Q: How can a small helical binder cover a patch of leucines and phenylalanines while accommodating the lysines and acidic residues around it? That is the problem at this site on an isochorismatase-like domain-containing protein.

The target is: MDKQSFKSKSALLVIDMQNALFKGNVNPHNAQLILSNINRLIEHQRLNEMPIIFIRHVGERGTPLDPECLNTQLIDDLQFDPIKDLVIEKKYPSCFKNTFLKELLDKLFVDEVLITGMKTEYCIDTTVRIASEYGYKVVLASDAHTTFDSAILNAGEMISYHNQILNNVFAKVQTSEEYITLI

The starting 68-residue minibinder is: SEEDELKIVLIVMKHWAKVLANKKPRNREGLIRIYEASKEFLERFPDNEDVRKLYEEIKKLFEKLMAQ

A model of the two together, with the target as the first chain:
């Protein structure tokens, strides 16, 4: 297909928004706000006919991360259509490692990758840096990724720190509202 | 892999068919190209049900929009 006739502006990645992370004893930091922002970005992509790619982190069959277990399914509150929407499974922090994600983005003629989901210090950070290294324009939605408290930093500190270090080096860091209202 | 390649092409063609169906003003050249691409894809995978369904959807889209 001819690149001049077929061009997408951005693809939204919704990374690892799965039951195992949301149905434990502790909720992700600002879970309801983060989910709301992700759903607003999903709606934005649908209205503009831009690609949305959902990512699931899975493990081997018969383990707690079995692809068929409830724990590894996407959470119900996402604006996800299980019949129409694309899901890519991964086994590593990078959404690109051993997946067809790069080939897909290239064949969709995507200029920009918009990154959301979990967890800030793992799959989000890793995927931002690798997408940047591959030459995509990367946008990190500063209020659409989250994580849990750690032994060293609380979740809010980790989110703020990663937003700061990634901005203007690997990604343009913007709020979900800033992204939606820019034309 | 051939399975991954097939999946990718299905995803890509479905995406562009949807974009072209909603584009204003109508991209007649793009519609011709996606229709021709879908025929070629079906010729390569004539027994694949998903490929056949995609071809039939694109054919209907093409005929509807080009008749206008």
């Amino acid at each position: 297909m001819d690149k001049q006739s077929f061009k997408s502006k951005s693809a939204l990645l919704v990374i690892d928004m799965q039951n195992a992370l949301f149905k434990g004893n502790v909720n992700p930091h600002n879970a309801q706000l983060i989910l709301s922002n992700i759903n607003r970005l999903i709606e934005h992509q649908r209205l503009n006919e831009m690609p949305i790619i959902f990512i699931r982190h899975v493990g081997e069959r018969g383990t707690p991360l079995d692809p068929e277990c409830l724990n590894t399914q996407l959470i119900d509150d996402l604006q996800f259509d299980p019949i129409k929407d694309l899901v890519i499974e991964k086994k590593y922090p990078s959404c690109f490692k051993n997946t067809f994600l790069k080939e897909l983005l290239d064949k969709l003629f995507v200029d920009e990758v918009l990154i959301t989901g979990m967890k800030t210090e793992y799959c989000i950070d890793t995927t931002v840096r690798i997408a940047s290294e591959y030459g995509y324009k990367v946008v990190l939605a500063s209020d659409a990724h989250t994580t849990f408290d750690s032994a060293i930093l609380n979740a809010g500190e980790m989110i703020s720190y990663h937003n700061q270090i990634l901005n203007n080096v690997f990604a343009k860091v913007q709020t979900s509202e800033e992204y939606i209202t820019l034309i | 892999s051939e399975e991954d390649e097939l999946k990718i092409v299905l995803i890509v063609m479905k995406h562009w068919a949807k974009v072209l169906a909603n584009k204003k003003p109508r991209n007649r050249e793009g519609l011709i190209r996606i229709y021709e691409a879908s025929k070629e894809f079906l010729e390569r995978f004539p027994d694949n049900e998903d490929v056949r369904k995609l071809y039939e959807e694109i054919k209907k889209l093409f005929e509807k929009l080009m008749a206008q």

A: All structures and binding effects here are inferred by computation, not observed. The binder's first helix lies across target L86, F100, L104 and L108 and reaches target E49. Each variant is compared with its parent, the best design so far.

Q: What do V12E and W16F do in helix 1?

A: Binder V12 rests against target K107 and L108, and W16 against target M1, F6, K7 and S8. Predicted binding is far weaker, with no reliable pose. Placing a carboxylate beside leucine may be costly, though the two effects cannot be separated.

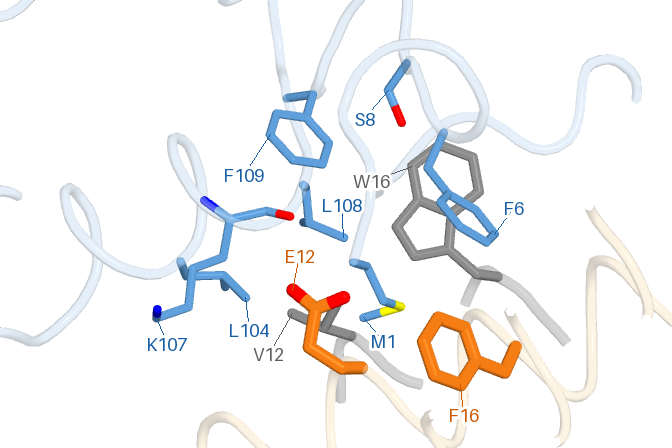
V12E and W16F overlaid on the parent's pose near target F6, K107 and L108, with old side chains gray, new ones orange and target residues blue. The close-ups each come from a single predicted structure, whose polar contacts are dashed; the discussion ignores those that don't recur across predictions.

Q: And D4N with I11S?

A: Both helix 1 residues touch target F100, and I11 also meets target L86 and L104. Predicted affinity falls sharply, and the binder's placement is uncertain. Serine is probably too small and polar for that patch.

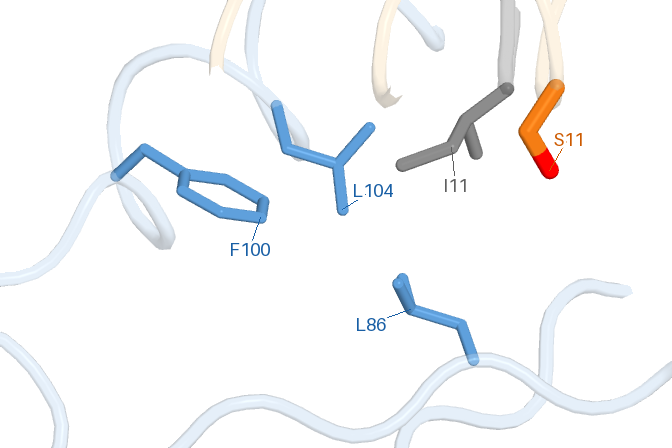
I11S overlaid on the parent's pose beside target L86, F100 and L104.

Q: What about W16D with K18R?

A: W16 covers the target's N-terminal segment, while K18, also in helix 1, meets target E49. This is a much poorer predicted binder, without a dependable pose. Trading a large ring for a charge plausibly sacrifices packing.

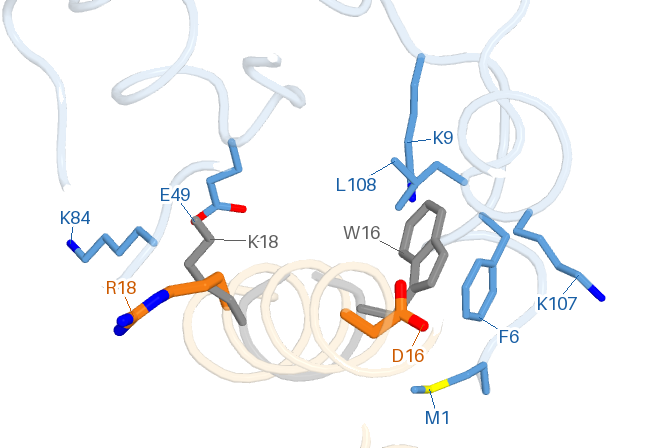
W16D and K18R with target F6, K9, E49 and K84.

Q: How does K7F fare?

A: Binder K7, in helix 1, lies against target F100. The mutation is predicted to be strongly deleterious and leaves the pose unresolved. Pairing aromatic rings sounds reasonable, and the contacts do not explain the loss.

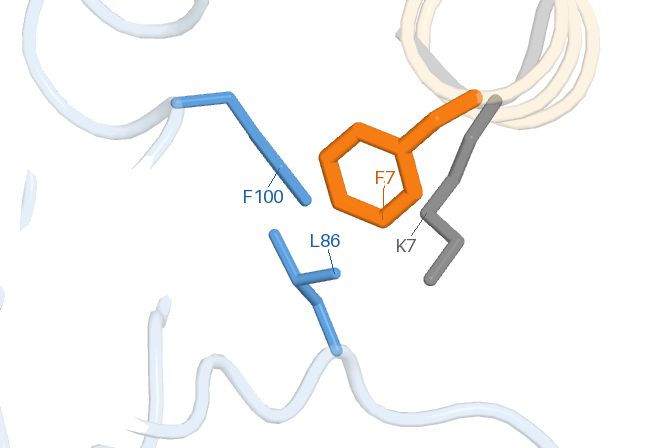
K7F overlaid on the parent's pose near target L86 and F100.

Q: What happens with I8V and V12D?

A: In helix 1, I8 touches target F100, E103, L104 and K107, next to V12 on target K107 and L108. Predicted binding is much weaker, with no trustworthy placement. Shortening one side chain and charging the other likely erodes hydrophobic contact.

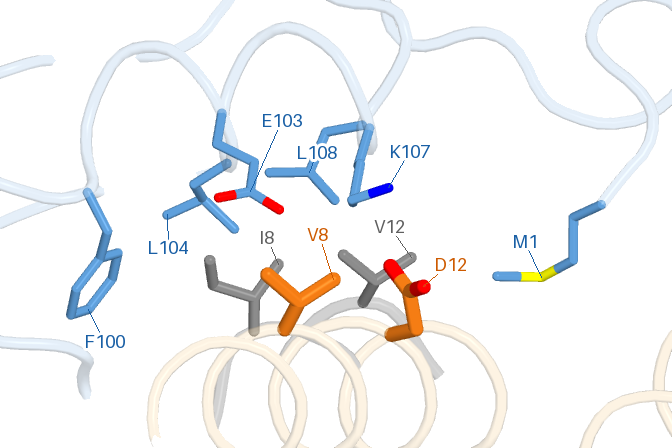
I8V and V12D overlaid on the parent's pose with target F100, L104, K107 and L108.

Q: And V19Y with L20M, late in helix 1?

A: V19 only grazes target E49, and L20 target F6. The pair is predicted to diminish binding greatly. No clear pose emerges to explain why, although tyrosine's bulk may be hard to fit.

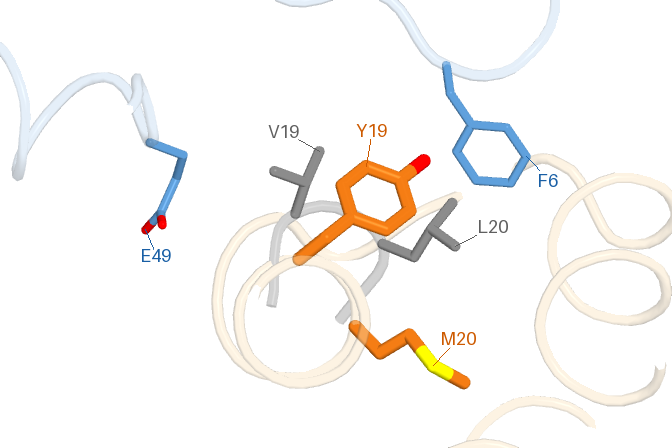
V19Y and L20M overlaid on the parent's pose beside target F6 and E49.

Q: What does W16Y do alone?

A: It replaces the tryptophan lying on target M1, F6, K7 and S8. Predicted affinity falls and the pose is uncertain, so the starting design remains the parent. In this arrangement, tyrosine may cover that segment less well.

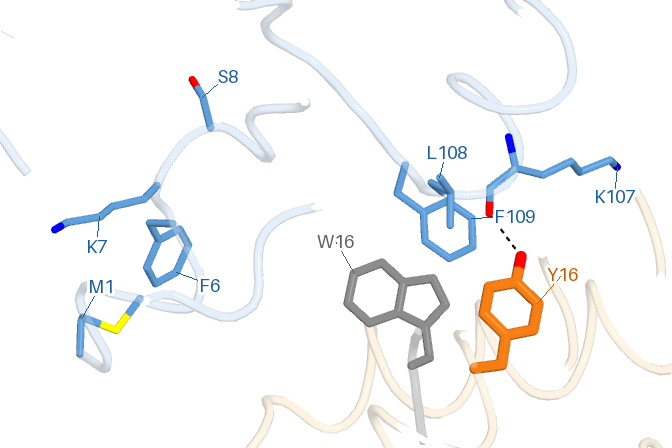
W16Y with target M1, F6, K7 and S8.

Q: What about G30E, in helix 2?

A: G30 just brushes target F6. The variant is a far better predicted binder and becomes the parent. E30 forms a salt bridge with target K9, and the pose shifts. Binder K24 gains a hydrogen bond to the target L47 backbone and contact with target E49, binder R33 meets target F109, and binder I11 leaves target L104. The charge pair probably anchors this arrangement.

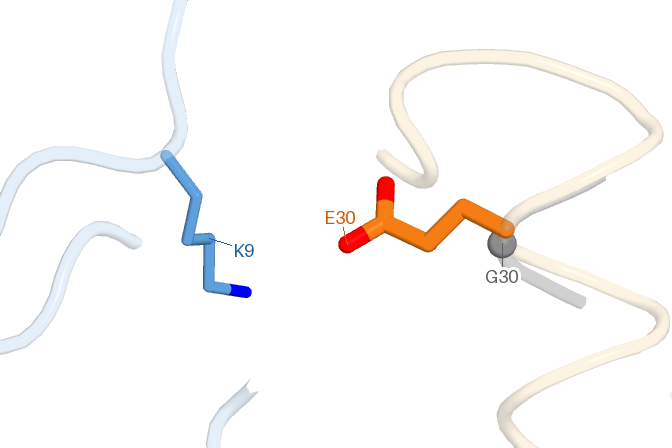
G30E and target K9, with the old binder superimposed on the new pose.

Q: How do R26K and E30H compare?

A: R26, in the binder's loop, hydrogen-bonds to the target K7 backbone, while E30 pairs with target K9. Predicted binding is essentially unchanged, and the parent stays. K26 skims target D2 and S5, H30 rests on target F6, and binder K24 loses its new contacts. Histidine's packing may offset some of the losses.

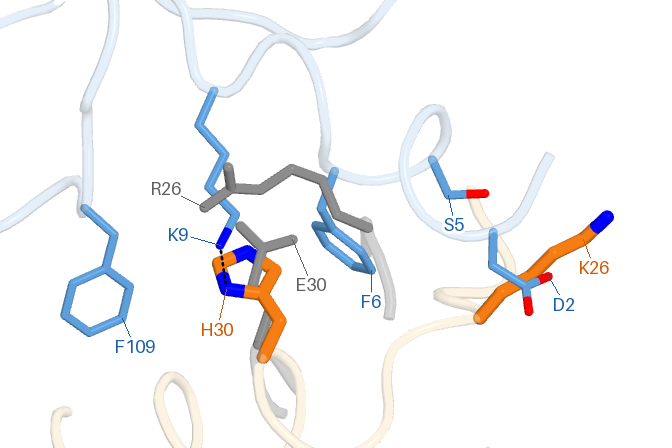
R26K and E30H near target D2, S5, F6 and K9, with the old binder superimposed on the new pose.

Q: And W16F by itself?

A: In this parent, W16 sits on target F109. Predicted affinity rises, and the mutation is kept. F16 touches target L108 and F109, while binder R26 gains packing on target K7 and binder A37 on target F109. A compact nonpolar ring seems to suit the shifted pose. The earlier W16F came with V12E, on a parent that sat differently.

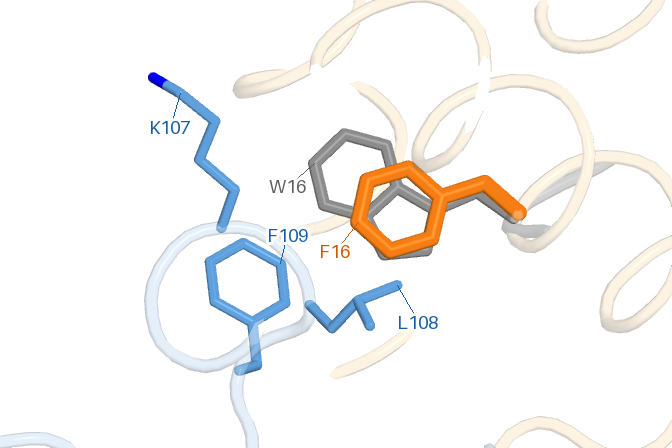
W16F with target K107, L108 and F109.

Q: What does N27L do?

A: This loop asparagine contacts target F6. Predicted binding is far weaker, with no settled pose. The contacts offer no explanation, though asparagine may support a turn that leucine disfavors.

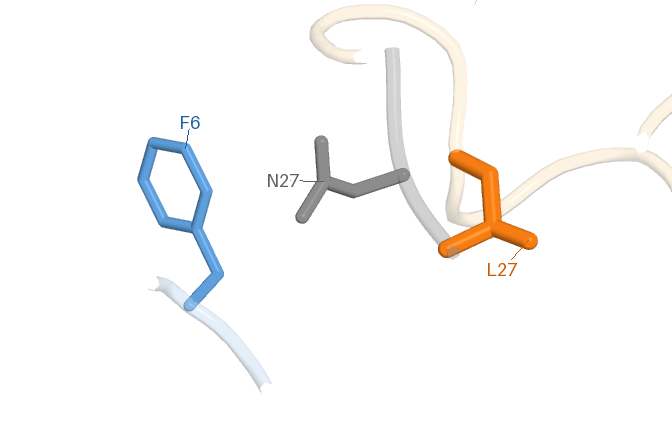
N27L overlaid on the parent's pose beside target F6.

Q: What about D4L with K18R?

A: D4 now has no consistent target contact, and K18 lies against target E49. The pair is predicted to boost binding and is carried forward. L4 reaches target F100, R18 lightly touches target E49 and K84, and binder E5 no longer sits near the like-charged target E103. Added hydrophobic contact and reduced repulsion may both help, but neither mutation is isolated.

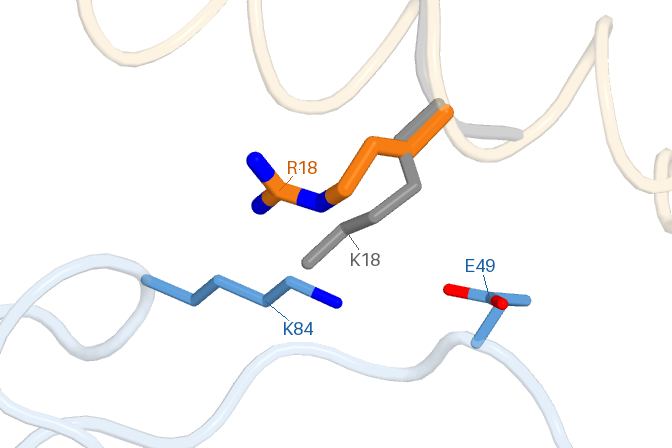
K18R with target E49 and K84.

Q: And H15F with R44K?

A: H15, in helix 1, hydrogen-bonds to target K9 and touches target P51 and L108; R44, in helix 2, has no lasting target contact. The pair is predicted to be neutral and is not kept. F15 nestles against target M50, P51 and L108, while K44 stays free. Binder E5 pairs with target K107 but nears target E103, binder K24 regains its backbone bond, and binder R26 loses contacts with target K7 and K9. Gains and losses plausibly cancel.

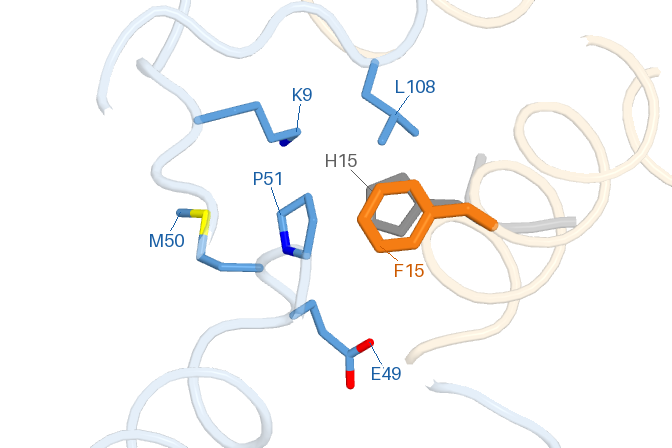
H15F with target K9, M50, P51 and L108.

Q: How do V12M and E30S fare?

A: V12 still meets target K107 and L108, and E30 pairs with target K9. Predicted affinity falls steeply, leaving no reliable pose. Methionine may crowd the interface just as serine removes the salt bridge.

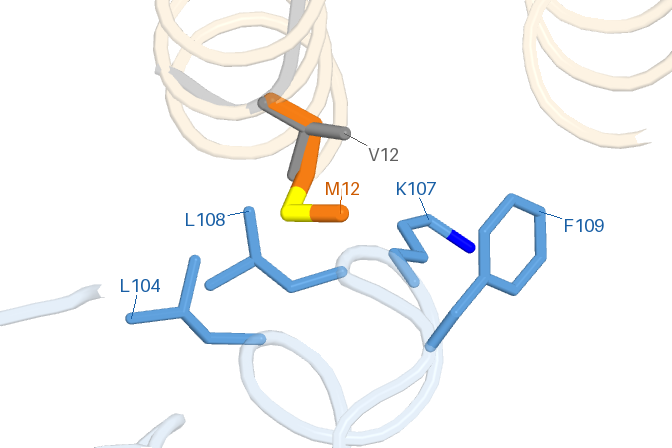
V12M overlaid on the parent's pose near target L104, K107 and L108.

Q: What does the charge reversal R26E do?

A: R26 hydrogen-bonds to the backbone of target K7 and S8 and touches target K9. Predicted binding stays about level, so the parent stands. E26 finds no steady partner and binder H15 loses its bond to target K9, while binder K23 meets target E49. The arginine's contacts appear dispensable here.

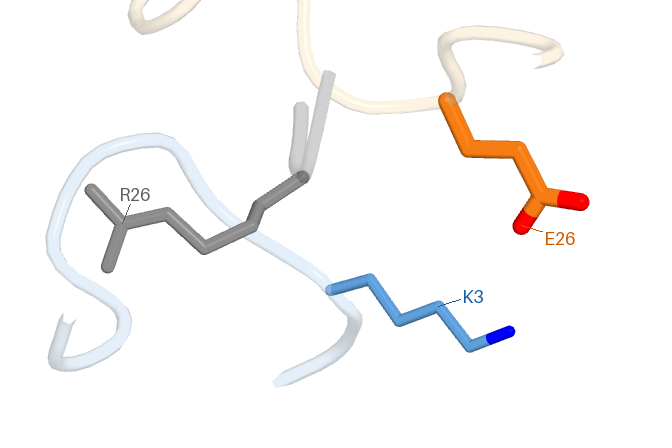
R26E and target K3, with the old binder superimposed on the new pose.

Q: And P25Y with F41Y?

A: Loop residue P25 makes no stable target contact, and F41, in helix 2, leans on target K107. Predicted binding is stronger, and both are kept. Y25 has no steady contact either and Y41 only grazes target K107, but binder R18 and R26 gain salt bridges to target E49 and D111, respectively, and binder K24 meets target N48. The benefit may be indirect, perhaps through a reshaped loop.

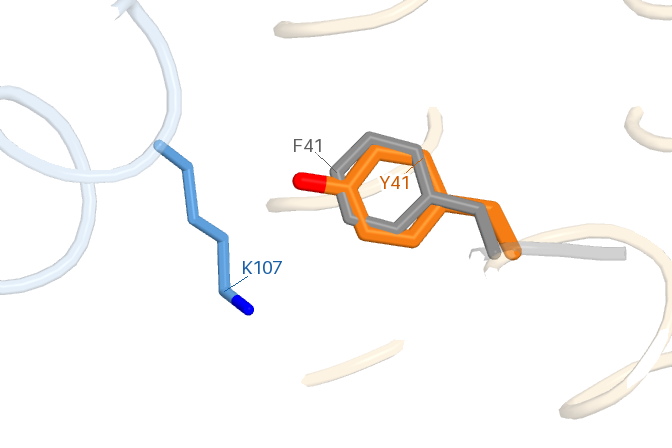
F41Y beside target K107.

Q: What about I11V with K24L?

A: I11 touches target L86, and K24, in the loop, lies along target N48 and E49. This is a much poorer predicted binder with an uncertain pose. Valine may fall short of its partner, or leucine may suit the polar rim badly.

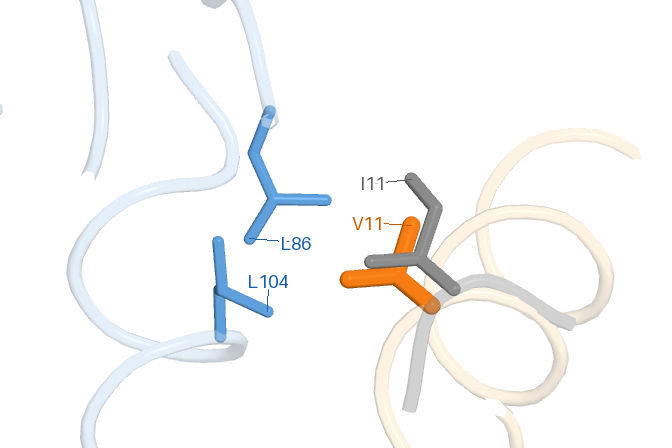
I11V with target L86 and L104.

Q: Which design ranks highest overall?

A: The one carrying D4L, W16F, K18R, P25Y, G30E and F41Y. It is a far better predicted binder than the start, with a confidently modelled interface.

Its sequence is: SEELELKIVLIVMKHFARVLANKKYRNREELIRIYEASKEYLERFPDNEDVRKLYEEIKKLFEKLMAQ

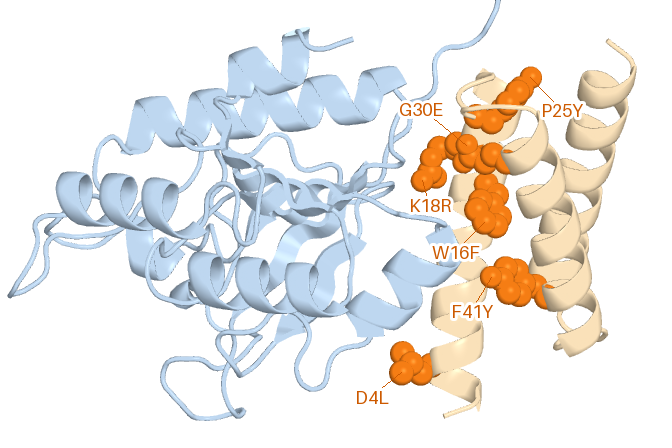
The final complex, with the target pale blue, the binder pale orange and side chains that differ from the start as orange spheres.

Q: What does this target want from a binder?

A: The predictions favor a nonpolar helical face, with binder L4, I8, I11, V12 and F16 covering target L86, F100, L104, L108 and F109. Binder R33 and I34 also pack against target F109, and position 15 appears to accept histidine or phenylalanine.

At the rim they favor complementary polar groups: binder E30 against target K9, the clearest single gain, and binder R18, N22 and K24 around target E49. Binder R26 reaches target D111, though that position tolerates change in earlier parents.

They disfavor phenylalanine at binder position 7 and leucine at 27, so extra hydrophobicity is no general remedy. On the less certain evidence of paired mutations, they also argue against shrinking I8 or I11, putting an acid at 12 or 16, lengthening V12, enlarging V19, or making K24 nonpolar.